Minibinder design against a nuclear transport factor 2 family protein

The binder covers a surface made of one helix, several strands and the loops between them, where aromatic and aliphatic side chains lie among charged ones. This surface belongs to a nuclear transport factor 2 family protein from Alphaproteobacteria.

Target sequence: MLAIETLKRALEGRDNRALSEFYADDATLIVMSKDSPPRSPRTISGRTAISAYYDEVCRRDMKHELVAGVADDSHLAFTEACAYPDGTRVFCSAMAELLEGKIKRQTNVQVWDA

Starting minibinder, 89 residues: GKSLLERFDEFMASLNSSEEDIKKIKSLLKEVIEELKKAGLSEEEIEKAKEFGKSLVEGMEKDSPGVFEEMAYASHQLSKLLRKAEKNQ

The predicted pose of the binder on its target:
Amino acid sequence: MLAIETLKRALEGRDNRALSEFYADDATLIVMSKDSPPRSPRTISGRTAISAYYDEVCRRDMKHELVAGVADDSHLAFTEACAYPDGTRVFCSAMAELLEGKIKRQTNVQVWDA
Amino acid sequence: GKSLLERFDEFMASLNSSEEDIKKIKSLLKEVIEELKKAGLSEEEIEKAKEFGKSLVEGMEKDSPGVFEEMAYASHQLSKLLRKAEKNQ
Repeated sequence: MLAIETLKRALEGRDNRALSEFYADDATLIVMSKDSPPRSPRTISGRTAISAYYDEVCRRDMKHELVAGVADDSHLAFTEACAYPDGTRVFCSAMAELLEGKIKRQTNVQVWDA
Repeated sequence: GKSLLERFDEFMASLNSSEEDIKKIKSLLKEVIEELKKAGLSEEEIEKAKEFGKSLVEGMEKDSPGVFEEMAYASHQLSKLLRKAEKNQ
């Protein structure tokens, strides 16, 4: 069962193991950002690759704040504000489908500071 | 005529981790460094640009699931330096 408070602690604590455990074995994570626009999105397929992704993200010297989140049995949506030490900010909006309490498919959209 | 900034940003938005793209980015980064020098950016700024460029190339060669976000940071920083170079000229 996915709880927003548990997600908040994992994101803000940069807990890569806890983050990866939210995902189904065959999950898909899609990220669209300044260098991965809709015509060329970044797709991360499978929990092994998603775990490696979070290993890399959580090593980064970046602050994470879960700003808002909602979940029910079938869906999860949340927003996250991130900041680098130099003040560069990135805001992420995430939408996910859940299956049997795990994230099956998630799409992230990131906006970078000017 | 597209500016170097426009060419850099467009290339990064269409970038794939192919050997061909790695060769293209290395060539483009040489152009970026020369442009920053011509625009009179400081030695510190040029050294940072070289570090960001190295990060991009290493990221493409590593091609790991999360490296694209580290590359996005380097790309963002290089674009800022190119924008400064355009203002100097």

All structures and outcomes described here are computed predictions, and none has been measured. Each design is made from, and compared with, the reference: the best design so far, initially the starting sequence. Mutations are always in the binder.

1. The mutations are F to L at position 68 and S to D at position 75, both in helix 4. F68 rests against target V31, R42, I44 and Y53, and S75 hydrogen-bonds to target D35. The design ranks about level, and the reference stays. Leucine keeps only target V31 and R42, while aspartate lies against target K34 and the like-charged D35. These contacts do not explain the unchanged rank.

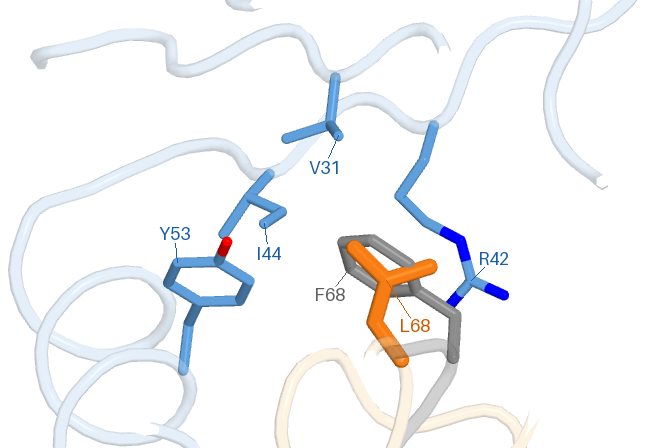
F to L at position 68, with the old side chain gray, the new one orange, and target V31, R42, I44 and Y53 blue. Only one of the repeated predictions is pictured each time, with dashes for its possible hydrogen bonds; only those that persist from model to model count as bonds in the text.

2. Y to V at position 73 replaces a helix 4 tyrosine that contacts target Y84 and W112 and hydrogen-bonds to target D86. This design ranks far lower and is dropped. The binder can no longer be placed reliably, probably because valine has neither the ring's reach nor its hydroxyl.

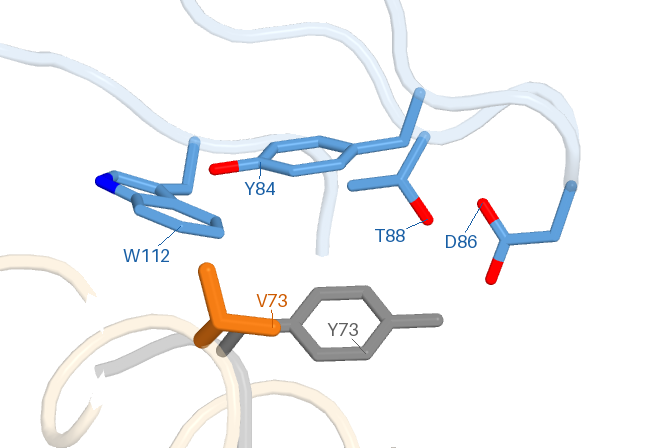
Y to V at position 73, with target Y84, D86, T88 and W112.

3. Helix 4 takes E to V at position 70 and H to F at position 76. E70 only grazes target R60, while H76 lies against target W112 and D113. The pair ranks lower and is not kept. Valine meets target E56, and phenylalanine adds target T88 and A114, but the binder's preceding loop loses hydrogen bonds to target E56 and contact with A52. Those losses may outweigh the gains, though neither mutation can be singled out.

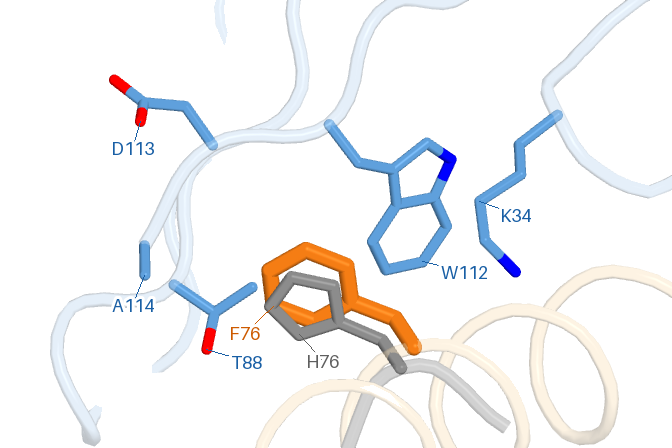
H to F at position 76, with target K34, T88, W112, D113 and A114.

4. This design combines E to D at position 69 with A to L at position 72, in helix 4. E69 hydrogen-bonds to target Y53 and Q110 and forms a salt bridge with R60; binder A72 sits against target W112. It ranks far lower and is discarded. No dependable binding arrangement emerges. Aspartate may fall short of its partners, leucine may crowd the tryptophan, or both.

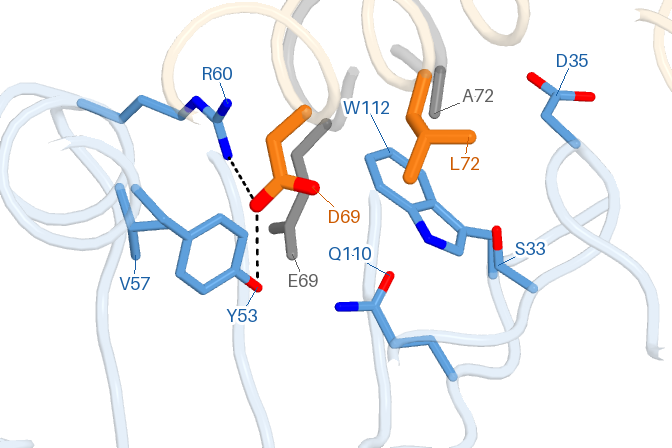
E to D at position 69 and A to L at position 72, with target residues including Y53, R60, Q110 and W112.

5. P to N at position 65 alters the loop before helix 4, where proline leans on target A52 and Y53. The result ranks lower, so proline stays. Asparagine hydrogen-bonds to target R42 and touches I44, but the loop loses hydrogen bonds to target E56, and binder E69 loses its salt bridge. Proline's rigidity probably helps hold the loop against the target helix.

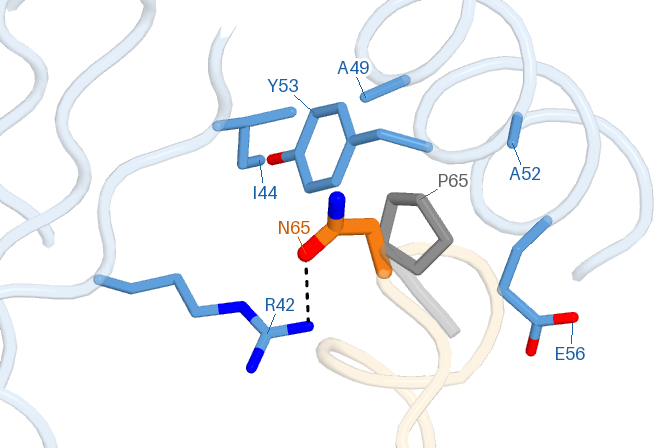
P to N at position 65, with target R42, I44, A49, A52, Y53 and E56.

6. The mutations are E to R at position 69 and Q to N at position 77, in helix 4. E69 makes polar contacts with target Y53, R60 and Q110, and binder Q77 hydrogen-bonds to target D86. The design ranks higher and becomes the reference. Arginine lies along target V57 and W112, asparagine hardly reaches the target, and binder E70 takes over the salt bridge to target R60. Arginine's long chain may suit this partly nonpolar patch, but the two mutations are not tested apart.

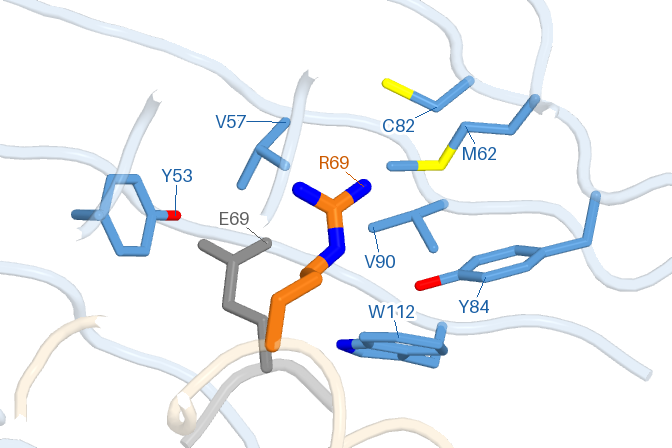
E to R at position 69, with target Y53, V57, M62, C82, Y84, V90 and W112.

7. E to M at position 70 replaces the glutamate that now pairs with target R60 and sits near the like-charged target E56. The design ranks far lower, leaving the reference unchanged. Its position on the target is uncertain, which suggests that the salt bridge is worth more than relief from the repulsion.

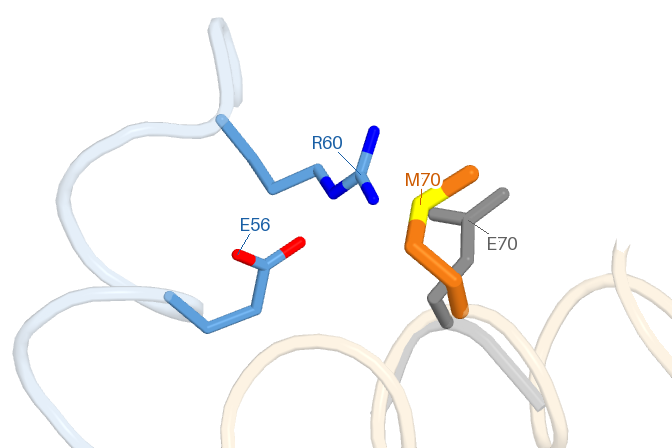
E to M at position 70, laid onto the reference's pose, with target E56 and R60.

8. In helix 1, D to G at position 9 replaces an aspartate that forms a salt bridge with target K34. It ranks far lower and is set aside. The predicted complex is too uncertain to give contacts. Loss of the charge pair is a likely cause, and glycine may also loosen the helix.

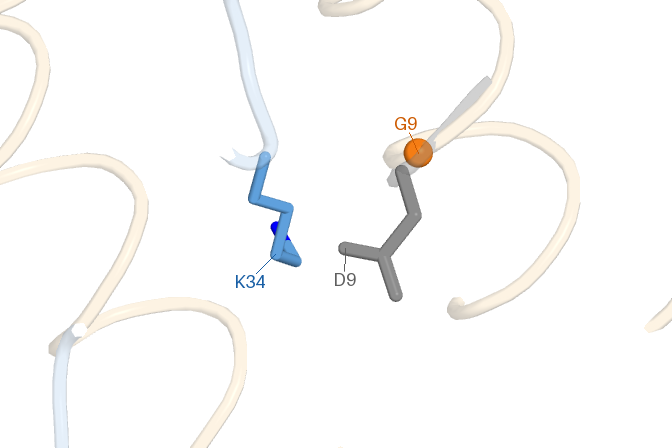
D to G at position 9, laid onto the reference's pose, with target K34.

9. A to G at position 72 removes the methyl group that rests on target W112. The design ranks far lower, and alanine is retained. Glycine only brushes target D35 and W112. The methyl probably fills a small space against the ring, and alanine also favors a helix more than glycine does.

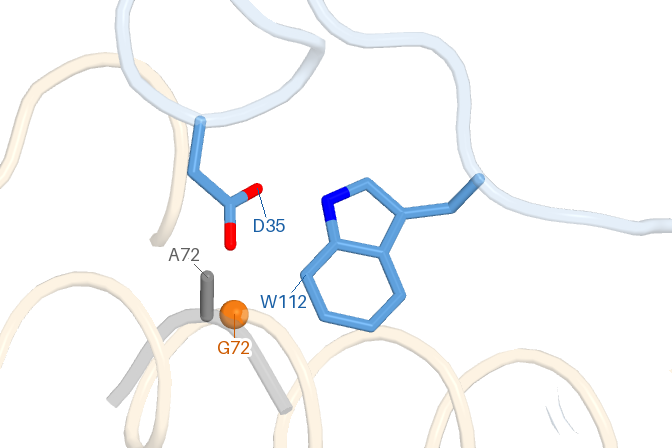
A to G at position 72, with target D35 and W112.

10. F to Y at position 68 adds a hydroxyl to the ring lying against target R42, I44 and Y53. Ranking higher, this design becomes the reference. Tyrosine keeps the same partners, and binder P65 gains contact with target A49 and Y53. The benefit may come from a better seated loop, since no new hydrogen bond appears.

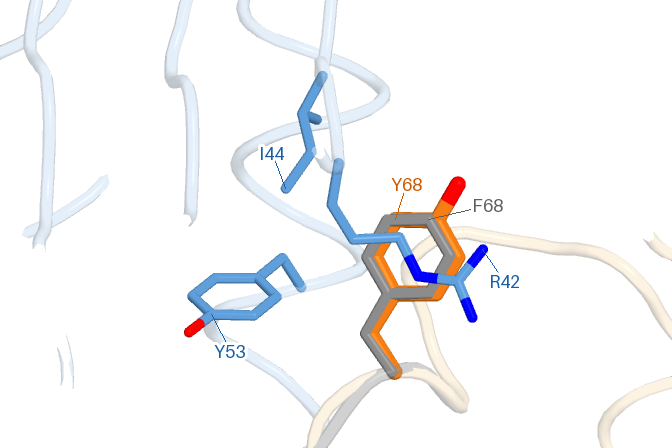
F to Y at position 68, with target R42, I44 and Y53.

11. L to A at position 15 shortens a loop residue that only skims target S40. The design ranks higher and is carried forward as the reference. Alanine has no lasting contact with the target, so the contacts do not explain the gain.

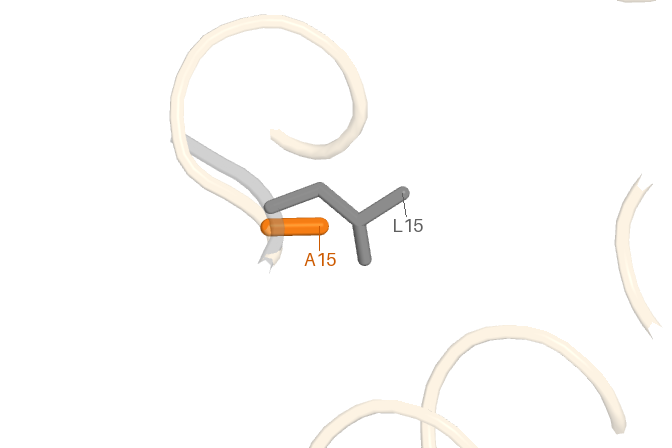
L to A at position 15, with no target residue near enough to draw.

12. D to M at position 9 comes with E to A at position 70. The old residues form salt bridges with target K34 and R60, respectively. Together the mutations rank far lower, and neither is kept. Both new side chains make only glancing contact. The lost charge pairs are the likely cause, in line with designs 7 and 8, though their shares cannot be separated.

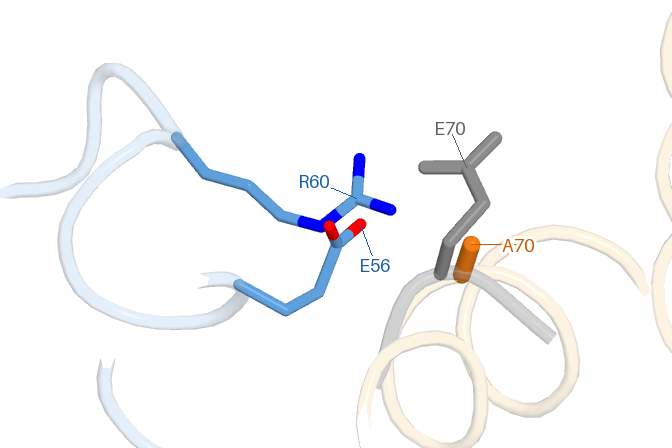
E to A at position 70, with target E56 and R60.

13. Y to H at position 68 changes the ring that contacts target R42, I44 and Y53. This ranks far lower, so tyrosine remains. Histidine keeps only target R42, and binder P65 leaves target Y53. Leucine also gives up contacts in design 1 without a drop, albeit alongside another mutation, so histidine's polarity may matter as well as its smaller size.

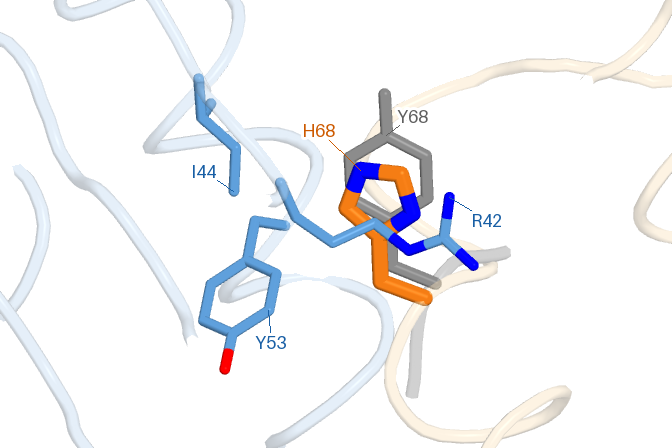
Y to H at position 68, with target R42, I44 and Y53.

14. S to D at position 64 puts a charge on a loop residue that has no stable target contact in the reference. The rank is essentially unchanged, and the mutation is not adopted. Aspartate finds no partner either, which probably accounts for the tolerance.

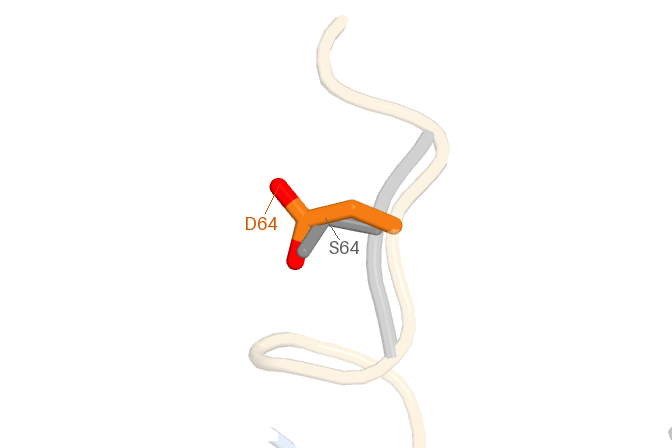
S to D at position 64, with no target residue near enough to draw.

15. I to L at position 25 changes a helix 2 residue that does not steadily touch the target. The design ranks alongside the reference, which stays. Leucine likewise makes no lasting contact, and presumably serves the fold much as isoleucine does.

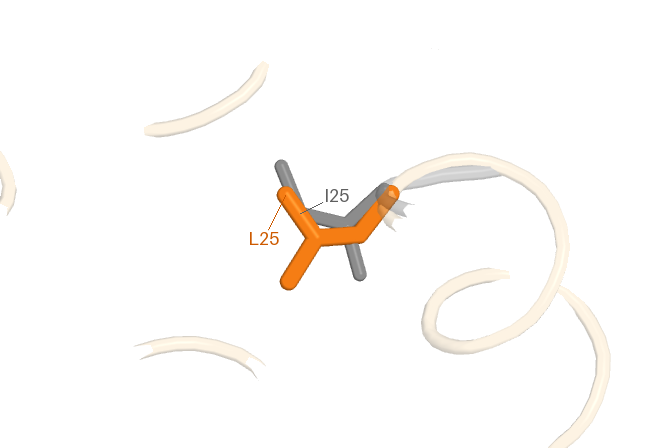
I to L at position 25, with no target residue near enough to draw.

16. This design pairs D to H at position 9 with G to F at position 66. D9 forms the salt bridge to target K34, and binder G66, in the loop, lightly touches target A52, Y53 and E56. It ranks far lower and is dropped. No reliable placement is found. The missing charge could suffice, and a bulky ring may also crowd the target helix.

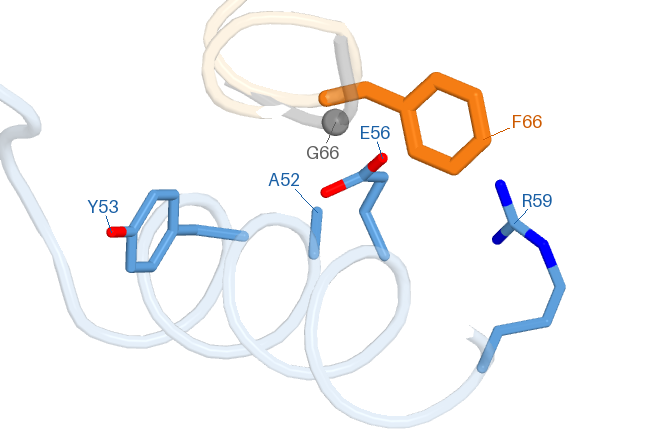
G to F at position 66, with target A52, Y53, E56 and R59.

17. R to I at position 69 replaces an arginine that lies against target V57 and W112 and, in the current reference, hydrogen-bonds to target Y84. The design ranks far lower, so arginine stays. Isoleucine touches target E56, V57, R60 and W112 but makes no hydrogen bond, and binder P65 and Y73 lose some packing. Nonpolar contact alone seems insufficient; length and a polar tip probably both count.

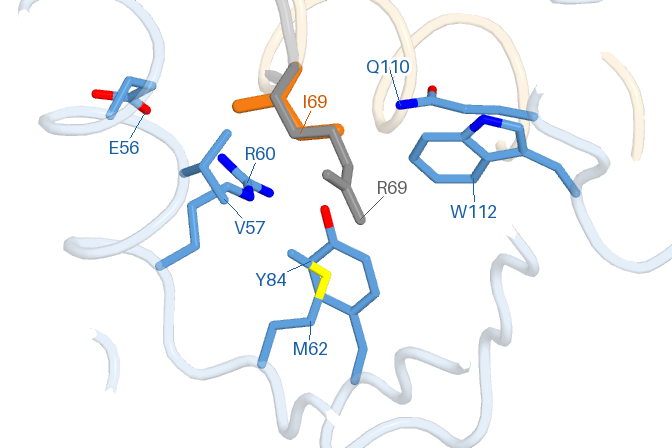
R to I at position 69, with target E56, V57, R60, M62, Y84, Q110 and W112.

The best design overall is design 11, which ranks far higher than the start and has a confidently predicted interface. It carries L to A at position 15, F to Y at position 68, E to R at position 69 and Q to N at position 77.

Final sequence: GKSLLERFDEFMASANSSEEDIKKIKSLLKEVIEELKKAGLSEEEIEKAKEFGKSLVEGMEKDSPGVYREMAYASHNLSKLLRKAEKNQ

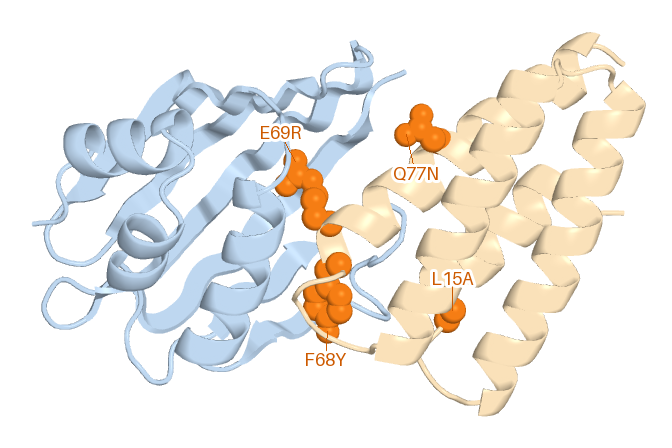
The final complex, with the target pale blue, the binder pale orange and the side chains that differ from the start as orange spheres.

Against this target, the predictions favor an interface carried by binder helix 4. Position 68 does best with a large, mostly nonpolar ring against target R42, I44 and Y53, and tyrosine leads those tried. Position 69 favors arginine, long and polar at its tip. Around target W112, the favored arrangement has alanine at binder position 72 and tyrosine at 73, with H76 alongside. Acidic residues at positions 9 and 70 pair with target K34 and R60, and proline at 65 seats the loop. Alanine at 15 is favored for reasons the contacts do not show, while positions 25 and 64 tolerate the mutations tried.

The predictions disfavor neutralizing either acid, shrinking positions 72 or 73, and placing asparagine at 65, histidine at 68 or isoleucine at 69. Added bulk at 66, 72 or 76 is also suspect, though each is tried only alongside another mutation.